# Reshaping a nanobody against a HigA antidote protein

The surface this nanobody covers runs from a loop near the target's N-terminus, rich in tryptophan and histidine, along the helix that follows and onto a neighbouring hydrophobic patch. The target is a HigA-family addiction module antidote protein from Pseudomonadota.

Target sequence: MRATTDQWNPHWAVHPGEHLAACIGSHGLSRERFARVADIPVETIDAIIGGQHPITLDIAVRIERSLGIMPDLWFILQSKWHRQQKAS

Starting nanobody: QVQLVESGGGVVQPGRSLRLSCAASGFTANILETGWYRQAPGKQRELVARISNGGYLINYADSVKGRFTISRDNSKNTMYLQMNSLKPEDTAVYYCYAGQQGIGMTEYGHWGQGTQVTVSS

In silico complex, binder last:
Amino acid sequence: MRATTDQWNPHWAVHPGEHLAACIGSHGLSRERFARVADIPVETIDAIIGGQHPITLDIAVRIERSLGIMPDLWFILQSKWHRQQKAS
Amino acid sequence: QVQLVESGGGVVQPGRSLRLSCAASGFTANILETGWYRQAPGKQRELVARISNGGYLINYADSVKGRFTISRDNSKNTMYLQMNSLKPEDTAVYYCYAGQQGIGMTEYGHWGQGTQVTVSS
């Protein structure tokens, strides 16, 4: 019997950096390689992934150029995460 | 497809320890987080512990902080929950969870079948 996806998913809202880490991994890149391709310091990428640094517009544009992800998706995620942080 | 199999549940006396294991197969690079949830009879499923895929963010329910520790062995695709100082209120079915990134930065959950933990004298 396999695990199935579930439309209702009771869990913490994830920080957008967790999505960034998943995107980098699904493209087969290390953090260091992605940093070079996106022209973002690796320490900034690590801080984003660790939940300590926001994805700014400049960073979102660099991600779009390197991975093809629309900047608006990051801002939607950040708003959702910030709202959950204030509500808890 | 991600498949999750829990083990290590059982019946123990208060104050004792158990270690839960979750073996994952079919793992993909787009996993966001993994963790443990629990559900006691008549209650909602609640987060116990989670760890981000990169390992930078770990969260515990307040009721288990200092007693439970989540960890991973990436070489075995296995996640663990060390449960120390168990209390009767820890009695529940424990579920392994993996959140997979979906289209448009959504999250889809994969759940194991659950393992029963019973803490009673």
């Amino acid at each position: 019997m396999r695990a199935t996806t579930d439309q209702w998913n009771p869990h913490w809202a994830v920080h957008p950096g967790e999505h960034l880490a998943a995107c980098i991994g699904s493209h087969g890149l290390s953090r260091e390689r992605f940093a070079r391709v996106a022209d973002i310091p690796v320490e900034t990428i690590d801080a984003i992934i660790g939940g300590q640094h926001p994805i700014t517009l400049d960073i979102a544009v660099r991600i779009e150029r390197s991975l093809g992800i629309m900047p608006d998706l990051w801002f939607i995620l950040q708003s959702k995460w910030h709202r959950q942080q204030k509500a808890s | 497809q991600v498949q999750l199999v829990e083990s290590g549940g059982g019946v123990v006396q208060p104050g004792r320890s158990l270690r839960l294991s979750c073996a994952a197969s079919g793992f993909t690079a787009n996993i966001l987080e993994t963790g443990w949830y629990r559900q006691a009879p008549g209650k909602q499923r609640e987060l116990v512990a989670r760890i981000s895929n990169g390992g930078y963010l770990i969260n515990y329910a307040d009721s288990v902080k200092g007693r439970f520790t989540i960890s991973r062995d990436n070489s075995k695709n296995t996640m663990y929950l060390q449960m120390n100082s168990l209390k009767p209120e820890d009695t529940a079915v424990y579920y392994c969870y993996a959140g997979q990134q979906g289209i448009g930065m959504t999250e889809y959950g994969h759940w194991g079948q659950g393992t029963q933990v019973t803490v009673s004298s």

Structures and outcomes here are computed rather than measured, with every effect resting on a model's assessment of the interface. Numbering is sequential along each chain, not by an antibody scheme. Each round is compared with the parent sequence, the best design up to that point.

## Round 1: Gln101Ser

What happens when a CDR3 glutamine shrinks to serine?

Result: Predicted binding is much weaker. Gln101 hydrogen-bonds to the backbone and side chain of target His19 and rests against Ala22. The variant cannot be placed reliably, but serine is probably too short to do all of this.

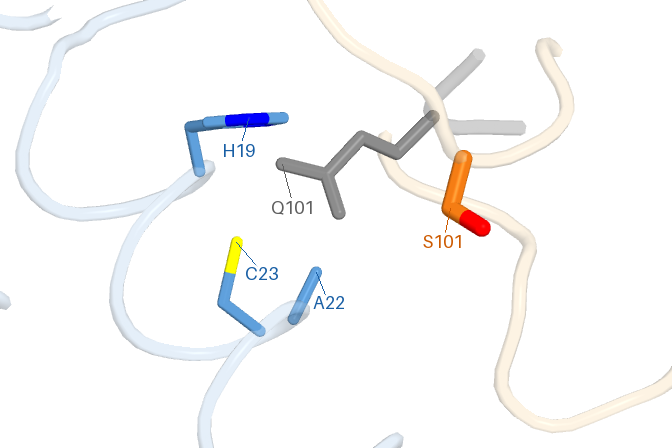
Gln101Ser, with the old side chain gray, the new one orange, and target His19, Ala22 and Cys23 blue. Here and below, any dashes link polar atoms that lie close in one sampled model; the text follows the consensus of the predictions, so the two can differ.

## Round 2: Glu33Tyr/Glu107Tyr

How do tyrosines fare in place of glutamates in CDR1 and CDR3?

Result: The pair comes out far behind in the prediction. Both glutamates lie against target Val14, and the variant has no dependable binding mode. The rings may crowd this spot, though neither mutation can be blamed alone.

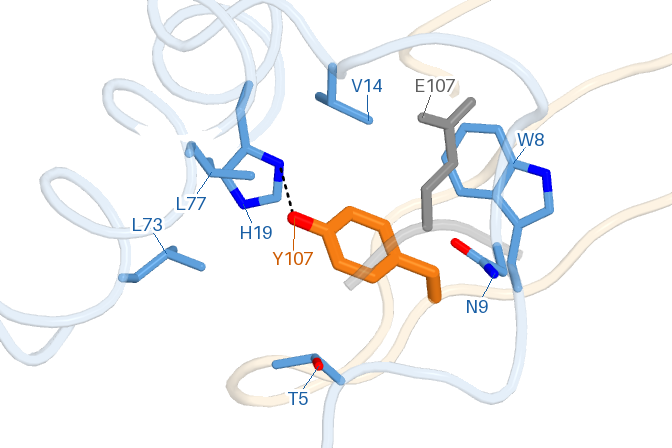
Glu107Tyr near target Trp8, Val14, His19 and Leu77.

## Round 3: Gly104Leu

What if a CDR3 glycine becomes leucine?

Result: The modelled interface deteriorates sharply. Gly104 only grazes target Leu73, and with leucine the model finds no convincing arrangement. The loop may need glycine's small size or backbone freedom.

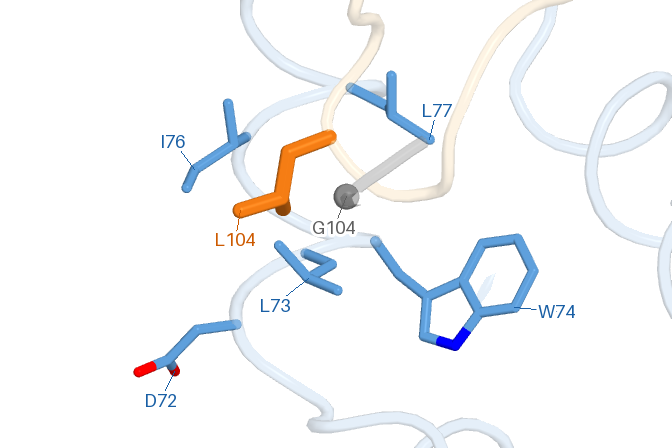
Gly104Leu overlaid on the parent's pose, near target Leu73, Ile76 and Leu77.

## Round 4: Leu57Gln

What does a polar amide do in place of a CDR2 leucine?

Result: This variant is predicted to bind better and becomes the parent sequence. Leu57 leans on target His15, whereas glutamine hydrogen-bonds to that residue's backbone. Satisfying a polar backbone group plausibly explains the gain, although the nanobody also shifts and its Tyr37 leaves target His11.

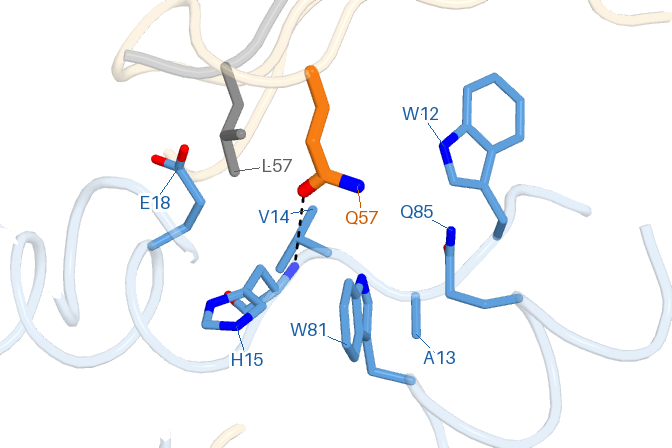
Leu57Gln beside target Val14, His15 and Glu18.

## Round 5: Tyr108Phe

What follows from removing a CDR3 tyrosine's hydroxyl?

Result: Predicted binding is far weaker. Tyr108 has no consistent target contact in this parent, and the variant's placement is uncertain, so the contacts do not explain the drop.

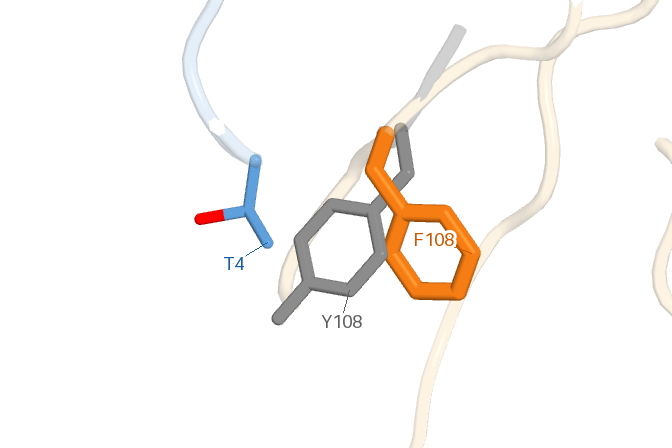
Tyr108Phe overlaid on the parent's pose, near target Thr4.

## Round 6: Asn30Thr

How does threonine compare with asparagine in CDR1?

Result: The prediction is essentially level, and the parent sequence stays. Either side chain merely brushes target Ala22 and Ser26. The nanobody shifts, gaining hydrogen bonds from its Glu33 to target Trp12 and from its Met105 backbone to target His19, without net benefit.

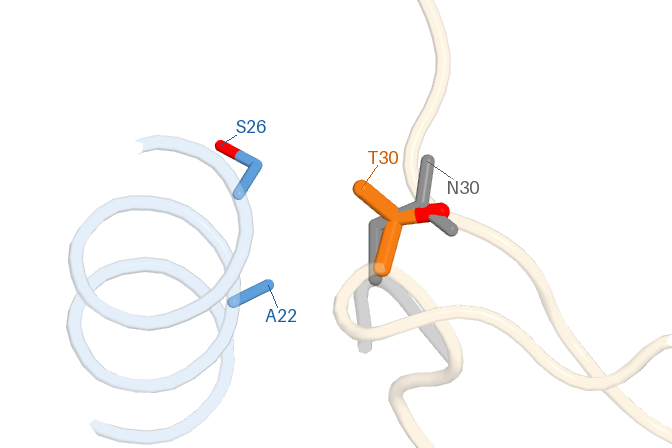
Asn30Thr beside target Ala22 and Ser26.

## Round 7: Gln101Ala

What if CDR3 position 101 carries alanine?

Result: The variant comes out behind in the prediction. Glutamine's hydrogen bonds to target His19 give way to faint contact with His19 and Ala22. The nanobody moves, and its Ala29 loses touch with target Gly25. A methyl group cannot hydrogen-bond, which likely accounts for the loss.

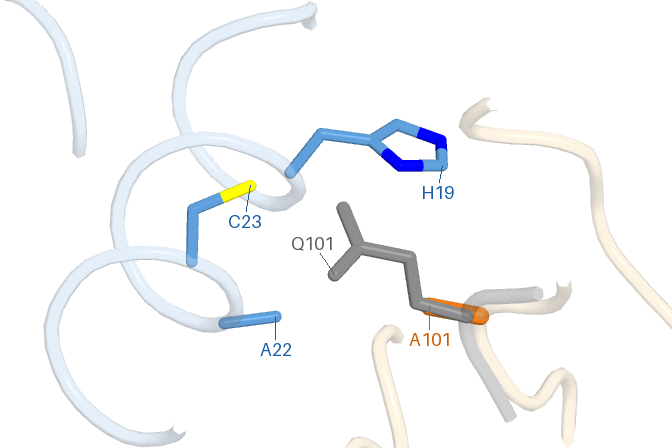
Gln101Ala facing target His19, Ala22 and Cys23.

## Round 8: Gly54Ser

What happens when a CDR2 glycine becomes serine?

Result: The modelled interface improves, and Ser54 joins Gln57 in the parent sequence. The backbone here already hydrogen-bonds to target Glu18. Serine keeps that bond and engages Glu18 with its hydroxyl too, a natural partner for a carboxylate. This seems to outweigh the lost contact between binder Ala29 and target Gly25.

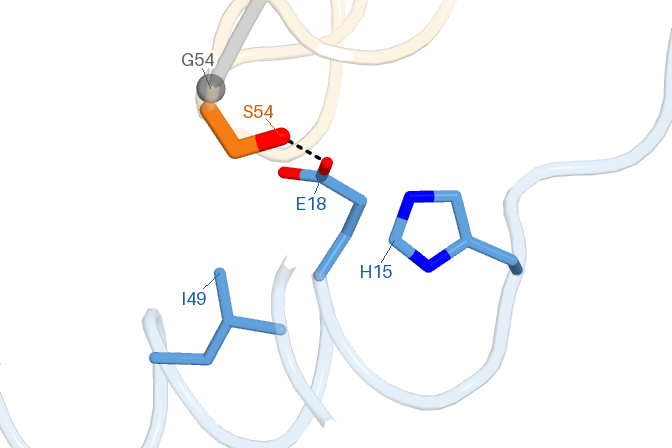
Gly54Ser with target His15, Glu18 and Ile49.

## Round 9: Arg50Leu

How does leucine fare in place of a CDR2 arginine?

Result: It is predicted to bind much worse. Arg50 lies against target Trp12 and hydrogen-bonds to the backbone of Trp12 and Ala13; leucine keeps only the packing. The nanobody shifts, and its Gln101 trades the backbone of target His19 for that of Trp12. Arginine's bonds may therefore hold the wider interface in register.

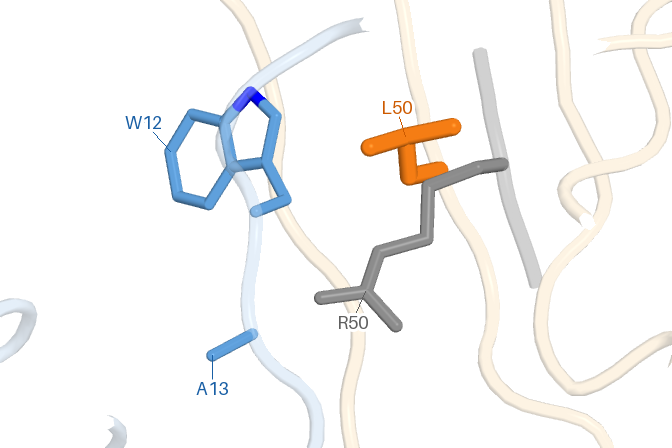
Arg50Leu beside target Trp12 and Ala13.

## Round 10: Leu32Trp/Gln101His

What do aromatic rings do at these CDR1 and CDR3 positions?

Result: The variant falls far behind in the prediction. In the parent, Leu32 nestles against target Val14, Glu18 and His19, while Gln101 bonds to His19. No trustworthy complex emerges after the change. Tryptophan may be too bulky, or histidine may lack glutamine's reach; the effects cannot be separated.

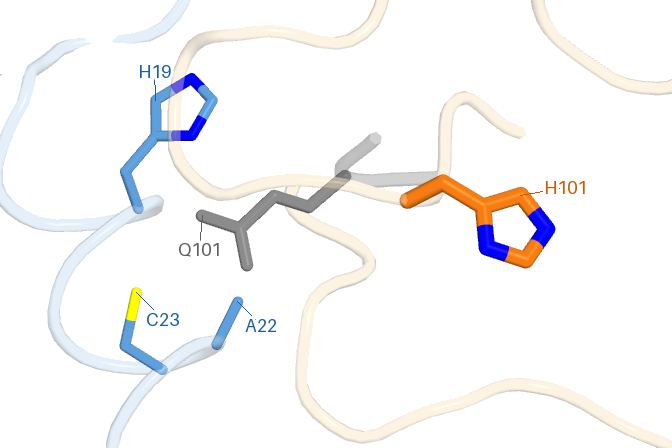
Gln101His overlaid on the parent's pose, near target His19, Ala22 and Cys23.

## Round 11: Gln57Asn/Tyr97Ala

What if the CDR2 amide is shortened and a tyrosine at the base of CDR3 becomes alanine?

Result: Predicted binding weakens greatly, and the variant's placement is unclear. Asparagine might not reach the backbone of target His15 as Gln57 does. Tyr97 makes no regular target contact but could support the nanobody's own structure. Either mutation may be responsible.

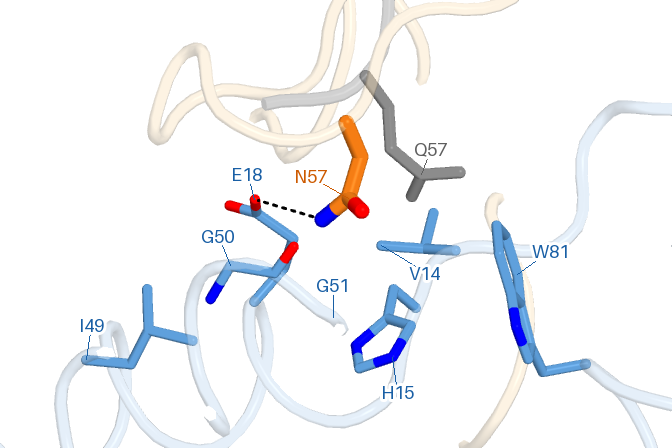
Gln57Asn near target Val14, His15 and Glu18.

## Round 12: Ser52His

How does histidine compare with serine at CDR2 position 52?

Result: The modelled interface deteriorates severely. Ser52 sits against target Glu18 and hydrogen-bonds to it, while the variant yields no reliable pose. A ring probably does not fit where the small hydroxyl does.

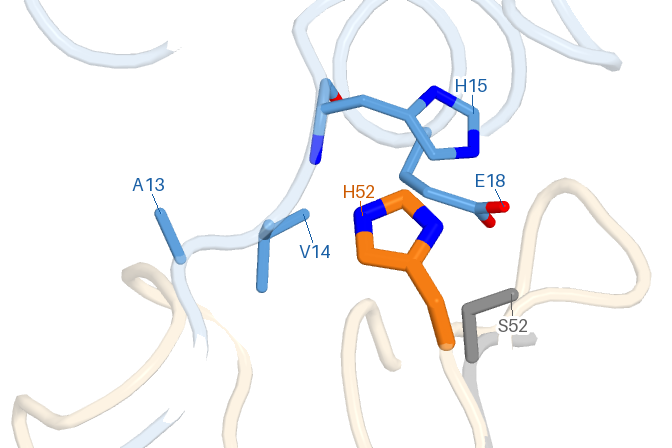
Ser52His overlaid on the parent's pose, near target Val14, His15 and Glu18.

## Round 13: Leu32His

What happens when the CDR1 leucine becomes histidine?

Result: The variant is predicted to bind far worse. Leucine touches target Val14, Glu18 and His19, but histidine retains only Val14. The nanobody resettles on the target's loop, gaining some contacts there while its Leu47 leaves Trp12 and its Arg50 loses the bond to Ala13. A flat, polar ring seems a poor substitute for leucine's branched hydrocarbon.

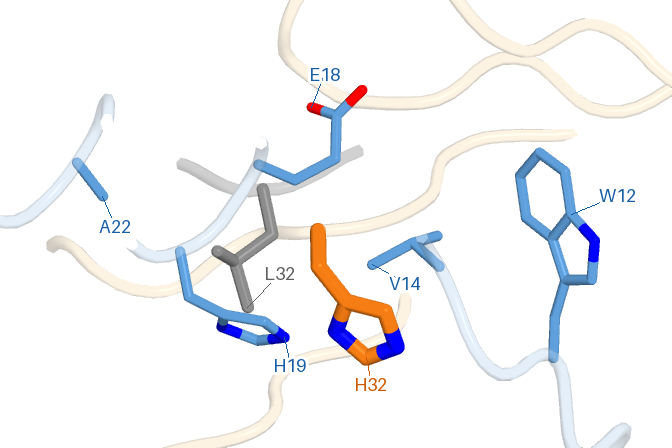
Leu32His among target Val14, Glu18 and His19.

## Round 14: Arg50Lys/Ser52Tyr

What comes of placing lysine and tyrosine together in CDR2?

Result: The pair lands well behind in the prediction, by a large margin. Lysine keeps the charge but only skims target Trp12, without arginine's backbone bonds. Tyrosine touches target Glu18 without serine's hydrogen bond. The pose changes, and binder Gln57 loses its bond to target His15. The lost hydrogen bonding is a likely cause, though each mutation's share is unknown.

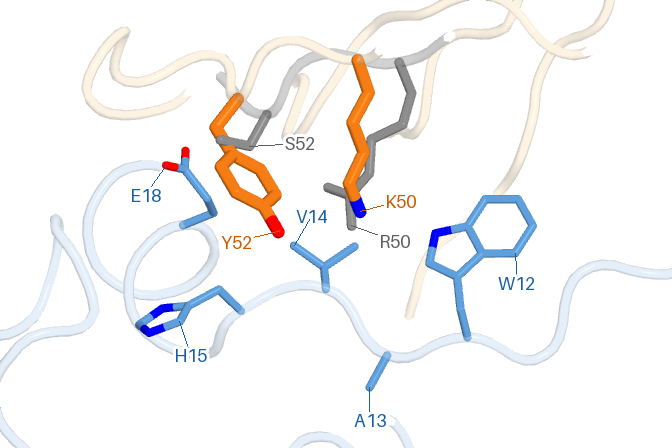
Arg50Lys/Ser52Tyr with target Trp12, Ala13, His15 and Glu18.

## Round 15: Gln101Ser/Met105Phe

How does serine at 101 fare alongside phenylalanine further along CDR3?

Result: Predicted binding is weaker. Serine still hydrogen-bonds to the side chain of target His19 but misses its backbone and Ala22. Phenylalanine, like methionine, covers target His19, Cys23, Leu73, Trp74 and Leu77, but not Ile69. Round 1 makes serine the likelier cause, although phenylalanine is untested alone.

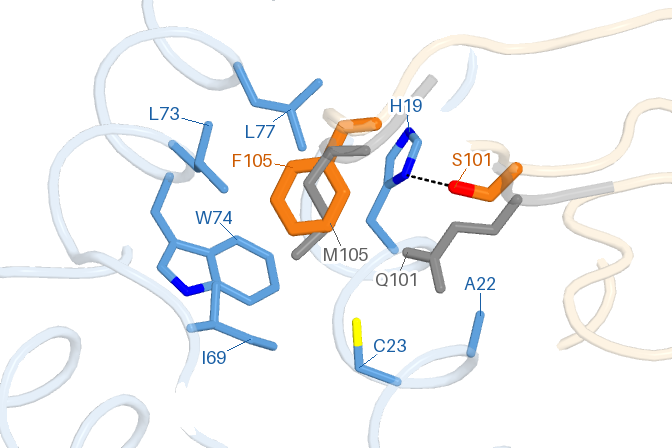
Gln101Ser/Met105Phe with target His19, Ala22, Ile69, Leu73 and Trp74.

## Round 16: Glu33Gln/Ile103Pro

What if a CDR1 acid becomes an amide and CDR3 takes a proline?

Result: The pair comes out ahead in the prediction, and both mutations enter the parent sequence. Gln33 keeps glutamate's contact with target Val14 and adds a hydrogen bond to the Trp12 backbone, plausibly because an amide can donate to a carbonyl. Binder Tyr37 also gains contact with target Pro10, and binder Gln57 with Val14. Neither residue at 103 steadily touches the target, but proline may stiffen CDR3, so the credit cannot be divided.

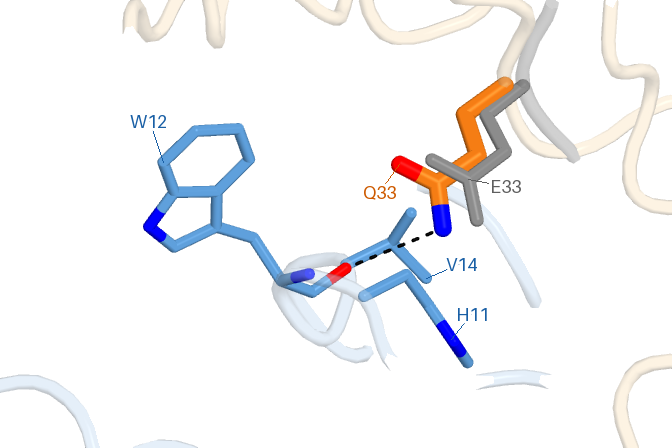
Glu33Gln beside target His11, Trp12 and Val14.

## Round 17: Tyr108Ser

What happens when CDR3's Tyr108 is cut down to serine?

Result: Predicted binding is about the same, and the parent sequence is retained. Tyr108 now rests on target Thr5, a contact that serine lacks and that appears dispensable. Why phenylalanine fares so much worse in an earlier parent remains unexplained.

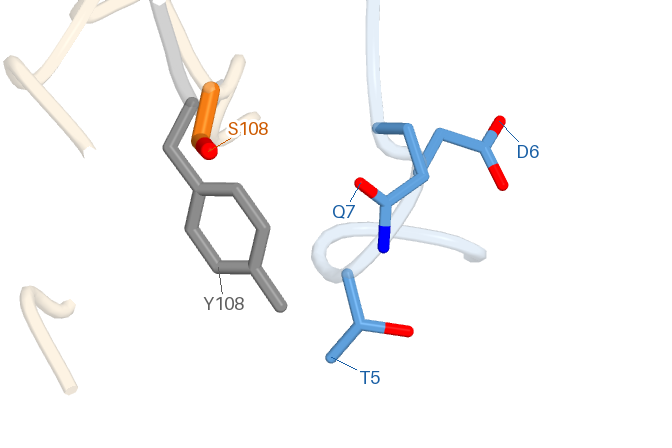
Tyr108Ser near target Thr5, Asp6 and Gln7.

## The resulting design

The best of the series carries Glu33Gln/Gly54Ser/Leu57Gln/Ile103Pro. It is predicted to bind far better than the start, with a confidently modelled interface.

Final nanobody: QVQLVESGGGVVQPGRSLRLSCAASGFTANILQTGWYRQAPGKQRELVARISNSGYQINYADSVKGRFTISRDNSKNTMYLQMNSLKPEDTAVYYCYAGQQGPGMTEYGHWGQGTQVTVSS

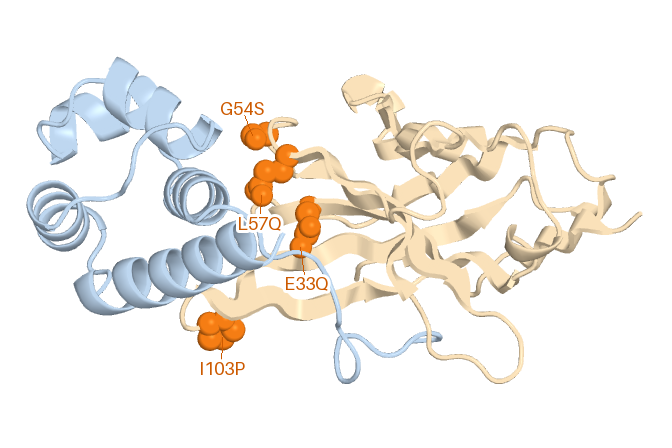
The final complex, with the target pale blue, the binder pale orange and the side chains that differ from the start as orange spheres.

## What does this target want from a binder?

Along the target's loop, the predictions favor long polar side chains that reach its backbone: binder Arg50 to Trp12 and Ala13, Gln57 to His15, and Gln33, tested only with Pro103, to Trp12. Framework residues Tyr37, Arg45, Leu47 and Trp111 pack around the loop's rings.

On the helix, they favor small hydroxyls at binder positions 52 and 54 for target Glu18, glutamine at 101 for His19, and leucine at 32 against both. Binder Met105 supplies a nonpolar side chain for the patch around target Leu73, Trp74 and Leu77.

The predictions argue against rings at binder positions 32 and 52, shortening Gln101, replacing Arg50, and putting leucine in place of Gly104. The paired tyrosines at 33 and 107, Gln57Asn/Tyr97Ala and Tyr108Phe also fare poorly, for less certain reasons. Overall, they favor well-placed hydrogen bonds over added bulk.